# Designing a helical minibinder against ribosomal protein uS7c

The target was small ribosomal subunit protein uS7c from Chloropicon: MPRKKSARTLKREVKPDPVFQSVTIQALVNHVLKNGKKRLAYRIVYGAMEQIETQTEQSPLEIVEKAIQNATPSTLVKAKRVRGSTYQTPNTLDPQRGRSFAIRWILQSARSRAGKGMVSKLSQELLDASRQLGGAVKRRDEMHRMAESNRRN

The starting design was a 91-residue minibinder: EEEEEEEEEEEENEQNELLDVILGYFRRLLRRLRRRFRRLGRASVRVLRRAIRYIRRVLKNTTNRKRRRAFRRVLRLFRRLLRAVERRLRQ

The two are predicted to dock like this:
């Protein structure tokens, strides 16, 4: 049964989703979540996964995992201020932080898509990302190019 | 005391609503797979086995009697479809 003790600390850890038992899917749900509407967040993510399954006839979990993997950066540039000047400095990310960026970029790109309904926009962005396309992968590639161009050794 | 009882009731309602979302997902998946029956191959066997595994896990953690009955019915239908697909693929 639920406990109240240390709930603040436990809330920082992501529990797996109830259908696929995937921390990744739960993280996606948590990022979709608005105004405490958990049911809506789950309907959006599971609805997008349903559209992916309908369109591809493949495991939607595998498609979503591939999409996030493809959008995951290993390096970003970070603005660093030295003596009043601002420089772009390469910053290597651990895999978990990289996955968080991928999820945010996927949702941002999905939201900016033309069309109706978050379910369809999210499913299309996930499909595109799984194929190395779409706005999230584009954003990851841009960050990698910036990081490479600013590397000094 | 009253806040704790309200929190437990709200958590139970949220869990039941989530179970309804999950049940809907699997019912719709089952309908789609039945419509595609003649096209189902080895990849579909993997999808069916995963669905059965997921539903069994949901049942293990669900206490609501009405929802347990609904999930058991859906589980039976997934198993029946899996057996039918496996029979067809052996031919």
């Amino acid at each position: 049964m639920p406990r109240k003790k240390s709930a603040r600390t436990l809330k920082r850890e992501v529990k797996p989703d109830p259908v696929f038992q995937s921390v990744t899917i739960q993280a996606l749900v948590n990022h979709v979540l608005k105004n405490g509407k958990k049911r809506l967040a789950y309907r959006i993510v599971y609805g997008a996964m349903e559209q992916i399954e309908t369109q591809t006839e493949q495991s939607p979990l595998e498609i979503v995992e591939k999409a996030i993997q493809n959008a995951t950066p290993s390096t970003l540039v970070k603005a660093k201020r030295v003596r009043g000047s601002t420089y772009q400095t390469p910053n290597t990310l651990d895999p978990q932080r990289g996955r968080s960026f991928a999820i945010r970029w996927i949702l941002q790109s999905a939201r900016s898509r033309a069309g109706k309904g978050m379910v369809s926009k999210l499913s299309q962005e996930l499909l595109d990302a799984s194929r190395q396309l779409g706005g999230a992968v584009k954003r990851r590639d841009e960050m990698h190019r910036m990081a490479e161009s600013n590397r000094r050794n | 005391e009253e806040e704790e009882e309200e929190e437990e009731e709200e958590e139970e309602n949220e869990q039941n609503e989530l179970l309804d979302v999950i049940l809907g997902y699997f019912r719709r998946l089952l309908r789609r797979l039945r419509r595609r029956f003649r096209r189902l191959g080895r990849a579909s066997v993997r999808v069916l086995r995963r669905a059965i595994r997921y539903i069994r896990r949901v049942l293990k953690n669900t206490t609501n009697r009405k929802r347990r009955r609904a999930f058991r019915r859906v589980l039976r239908l997934f198993r029946r479809l899996l057996r039918a697909v496996e029979r067809r693929l052996r031919q």

The site on the target combined a loop bearing Pro18, Val19, Phe20 and Gln21 with a helical surface running from Arg39, Tyr42 and Arg43 to the acidic Glu50 and Glu53, followed by Thr54 and a loop containing Glu57. The binder met it with helices 1 and 2.

All structures and changes in binding described here were computed, and none was checked by experiment. Each mutant was compared with the parent, meaning the best design up to that point.

## 1. E7D/E11R/R39Q

Where E7D/E11R/R39Q was introduced, the binder's predicted affinity slipped. Binder positions 7 and 11 made little or no contact before or after. Binder Arg39, however, had formed a salt bridge with target Glu57, which neutral glutamine could not keep, and binder Arg36 lost its bridge to target Glu53. Poorer charge pairing was a plausible cause, although the replacements were not tested separately.

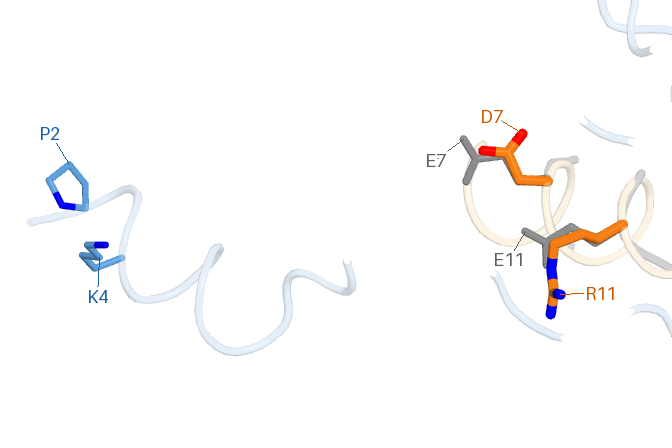
E7D and E11R near target Pro2 and Lys4, with old side chains in gray, new ones in orange and target residues in blue. Throughout, dashed lines are the polar contacts of just the one model drawn; some don't hold up in repeat predictions, and the text doesn't count them.

## 2. L29M

Owing to L29M, the modelled complex weakened. Leu29, in binder helix 1, had packed against target Glu53, whereas methionine only grazed it, and the bridge from binder Arg36 to Glu53 was again lost. A flexible, unbranched side chain may have fitted this spot less well.

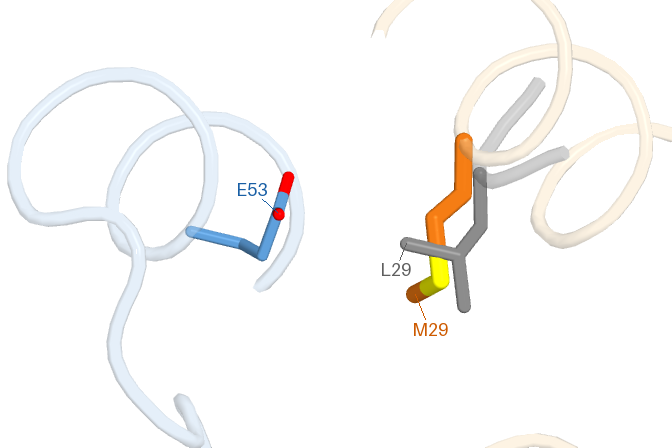
L29M beside target Glu53.

## 3. Y25F/Y54R/R67Y

What Y25F/Y54R/R67Y produced was tighter predicted binding, and this mutant became the parent. Binder Tyr25 had rested on target Phe20 and Glu50; phenylalanine kept both and also reached Val19 and Tyr46. Binder Arg54 lay against target Val19 and Phe20, as tyrosine had, while binder position 67 stayed clear of the target. Removing the hydroxyl at position 25 may have suited the largely nonpolar surroundings, but no replacement could be credited alone.

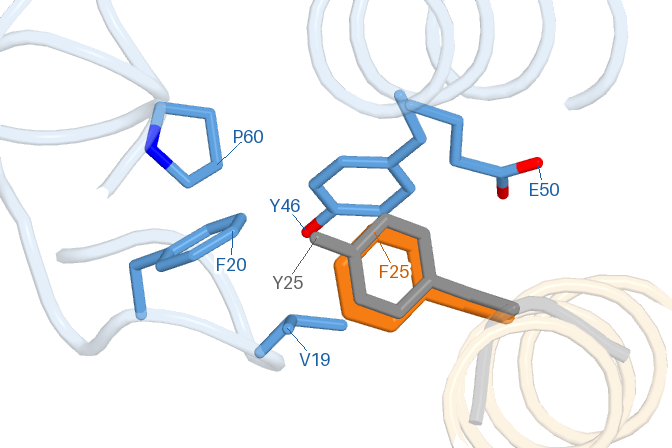
Y25F among target Val19, Phe20, Tyr46, Glu50 and Pro60.

## 4. V21W/F25H/R32K

With V21W/F25H/R32K, the predicted hold on the target loosened drastically, and the mutant could not be docked with confidence. In the parent, binder Val21 had packed against target Arg43 and Tyr46, Phe25 had occupied the neighboring nonpolar patch, and Arg32 had paired with target Glu53. Added bulk at position 21 and polarity at position 25 were possible causes, but there were no reliable new contacts to examine.

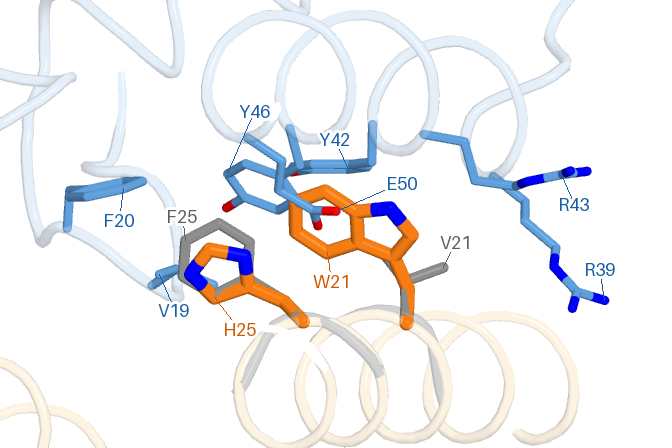
V21W and F25H laid onto the parent's pose, near target Phe20, Tyr42, Arg43 and Tyr46.

## 5. V21Y

V21Y, when compared with the parent, produced far looser predicted binding. Tyrosine touched the same target residues as valine, Arg43 and Tyr46, but binder Leu18 came away from target Pro18. The contacts hardly explained so large a loss. One inference was that position 21 lay too close to the target helix to accept a ring, which would also fit the tryptophan mutant.

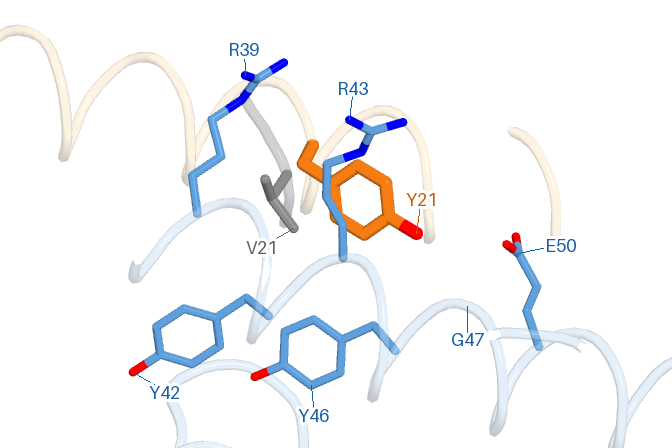
V21Y beside target Tyr42, Arg43 and Tyr46.

## 6. L18R/F26Y/V58D

On prediction, L18R/F26Y/V58D made binding much weaker. Binder Leu18 had packed against target Pro18 and Tyr42; arginine kept Pro18 and hydrogen-bonded to the Pro16 backbone, but left Tyr42. Binder position 26 lost target Val19, and position 58 its slight touch on Pro18. The whole binder shifted, breaking salt bridges to target Glu50 and Glu53 and bringing its Arg28 near the like-charged target Arg43. Polar groups facing the hydrophobic loop probably unsettled the pose.

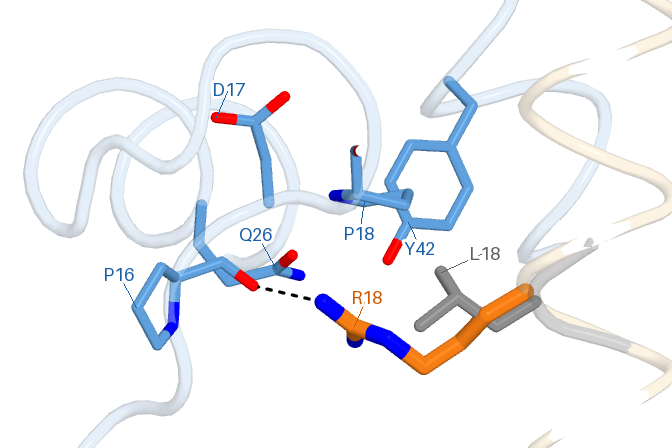
L18R near target Pro16, Pro18 and Tyr42, with the old binder laid onto the new pose.

## 7. L29I

Where L29I was made, predicted affinity climbed, and the replacement was carried forward. In this parent, binder Leu29 no longer touched the target steadily, whereas isoleucine packed against target Glu50. Binder Arg32 traded its bridge to target Glu53 for contact with Thr54, and binder Ala43 reached target Glu57, though Val21 and Phe26 gave up some packing. Branching near the backbone may have presented nonpolar surface better than leucine or methionine did.

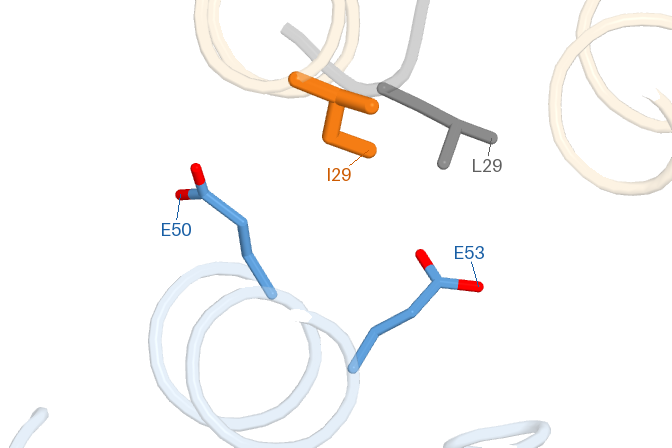
L29I beside target Glu50 and Glu53.

## 8. A43K

Owing to A43K, the modelled complex became neither appreciably stronger nor weaker, and the parent was retained. Lysine, in binder helix 2, packed against target Glu57 just as alanine had. No salt bridge formed, so the extra charge apparently added little.

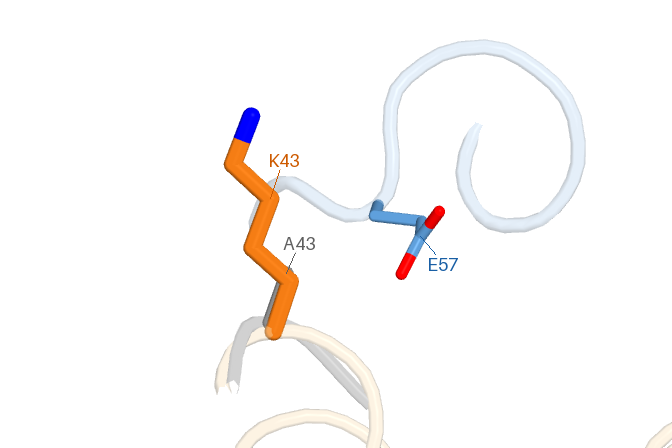
A43K beside target Glu57.

## 9. R32Q/A51N

What R32Q/A51N produced was a tighter predicted complex, which became the new parent. Binder Gln32 kept the packing against target Thr54 but not the arginine's hydrogen bond. Binder Ala51 had made no steady contact, whereas asparagine hydrogen-bonded to target Glu53, and binder Ile29 now also reached Thr54. An amide is a natural donor to a carboxylate, but the shares of the two replacements remained unknown.

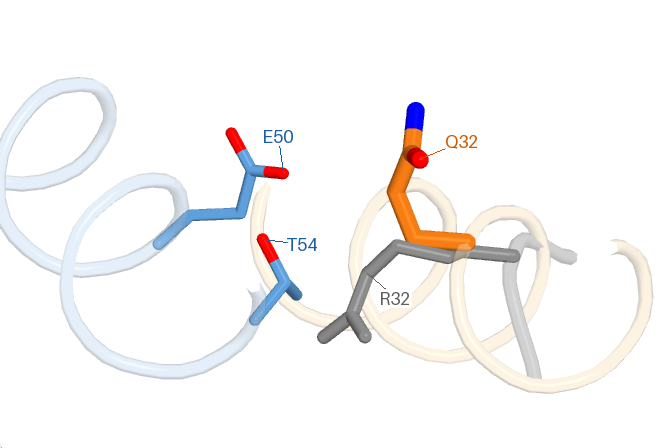
R32Q beside target Glu50 and Thr54.

## 10. V21N/F25A

With V21N/F25A, the binder's computed hold loosened. Binder Phe25 had packed against target Phe20, Tyr46, Met49 and Glu50, while alanine merely brushed Glu50. Binder Asn21 kept target Arg43 but lost Tyr42. Farther along helix 1, Ile29, Gln32 and Arg36 all let go of target Thr54. The two replacements together probably removed nonpolar packing that had seated the helix.

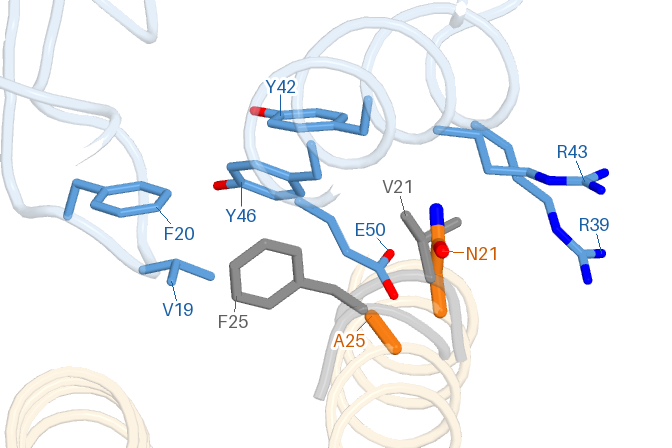
V21N and F25A near target Phe20, Tyr42, Arg43, Tyr46 and Glu50.

## 11. R28E/I29R

R28E/I29R, set against the parent, gave looser predicted binding. Binder Arg28 had formed a salt bridge with target Glu50, which the like-charged glutamate scarcely touched. Binder Arg29 gained a bridge to target Glu53 and a hydrogen bond to Thr54, but Phe25 lost target Phe20, and Gln32 and Arg36 lost Thr54. The new polar contacts apparently did not repay these losses.

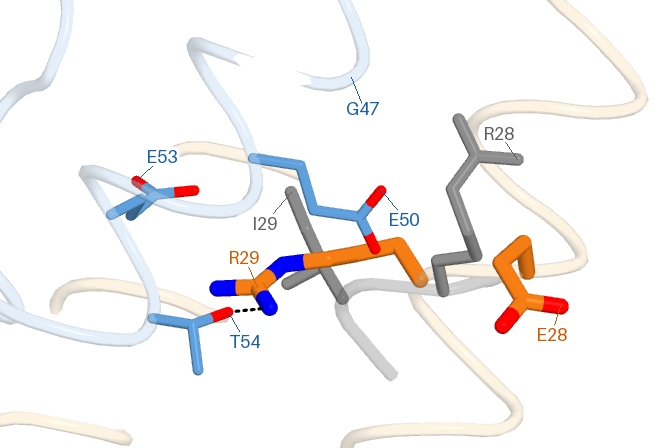
R28E and I29R near target Glu50, Glu53 and Thr54.

## 12. D20E/N51R/R54K

On prediction, D20E/N51R/R54K made binding far weaker, leaving no trustworthy arrangement of the complex. Binder Asp20 had lain outside the interface. Binder Asn51 and Arg54, however, had both engaged target Glu53, the arginine by now forming a salt bridge while still lying on Val19 and Phe20. Positive charge alone seemed insufficient here, although the responsible replacement could not be identified.

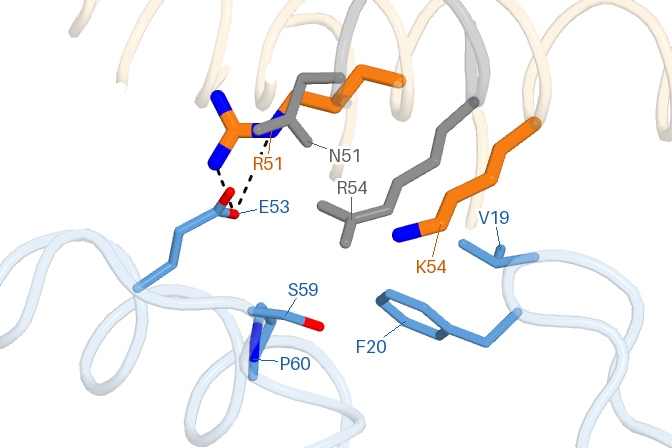
N51R and R54K near target Val19, Phe20 and Glu53.

## 13. N51E

Where N51E was made, predicted affinity fell. Binder Asn51 had donated a hydrogen bond to target Glu53; glutamate instead put one negative charge beside another. Binder Arg50 also lost its bond to the target Glu57 backbone. This single replacement supported the inference that the neutral amide suited position 51.

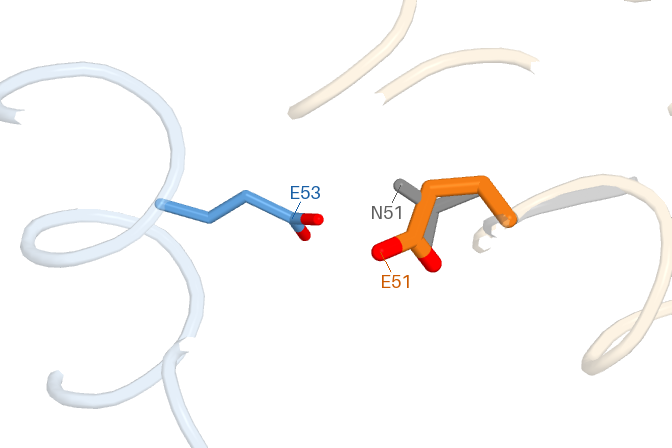
N51E beside target Glu53.

## 14. V47R/R54F

Owing to V47R/R54F, the predicted complex weakened. Binder Val47 had packed against target Glu53 and Glu57; arginine left Glu57 but bridged to Glu53 and hydrogen-bonded to Thr54. Binder Phe54 kept target Val19 and Phe20 but could not pair with Glu53. Binder Arg28 also lost its bridge to target Glu50, so moving the positive charge may have disturbed both helices.

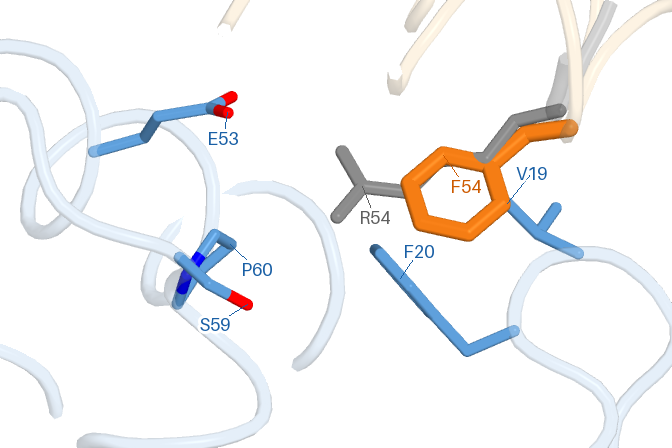
R54F near target Val19, Phe20 and Glu53.

## 15. V47Q

What V47Q produced was weaker computed binding. Glutamine kept target Glu53 but lost Glu57, and binder Ser44 and Arg50 lost their hydrogen bonds to that same residue. Since arginine at position 47 had also lost Glu57, compact valine probably let helix 2 sit closer to this target loop.

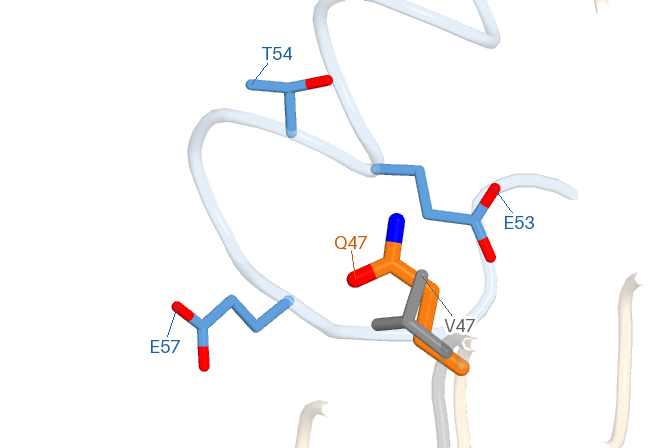
V47Q among target Glu53, Thr54 and Glu57.

## The resulting design

The best design was mutant 9, which carried Y25F/L29I/R32Q/A51N/Y54R/R67Y. It was predicted to bind far better than the starting design, with a confidently modelled interface.

Its sequence was: EEEEEEEEEEEENEQNELLDVILGFFRRILRQLRRRFRRLGRASVRVLRRNIRRIRRVLKNTTNRKYRRAFRRVLRLFRRLLRAVERRLRQ

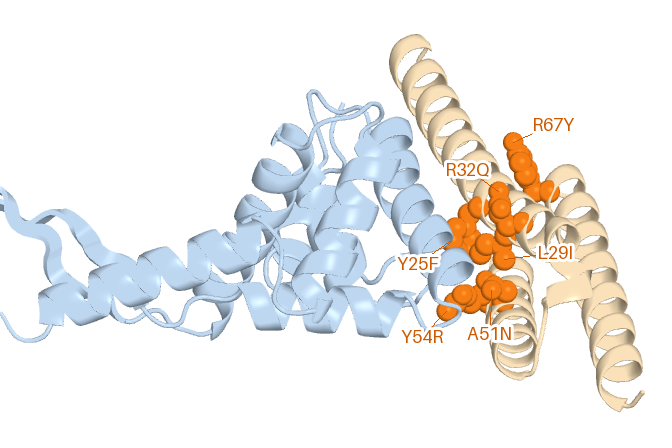
The whole final complex, with the target in pale blue, the binder in pale orange and side chains that differ from the start as orange spheres.

## What the target asked of a binder

On binder helix 1, the predictions favored nonpolar side chains of well-matched size: Leu18 against target Tyr42, small Val21 against Tyr42 and Arg43, Ile22 on Pro18 and Val19, and Phe25 among Phe20, Tyr46, Met49 and Glu50. Branched Ile29 and neutral Gln32 lay against target Thr54, while binder Arg28 paired with target Glu50.

On helix 2, they favored compact Val47 against target Glu53 and Glu57, with binder Arg50, Asn51 and Arg54 supplying charge and hydrogen bonds to Glu53. Arg54 also covered the target's hydrophobic loop. Several of these preferences rested only on combined replacements or on contacts in the model.

The predictions argued against a ring at binder position 21, long polar side chains at 47 and an acid at 51. Combined mutants also cautioned against shrinking Phe25, reversing the charge at 28 or placing polar groups against the hydrophobic loop. Extra positive charge near the target's glutamates brought no predicted benefit at position 43 or in the mutants with arginine at 29, 47 or 51, so fit appeared to matter as much as charge.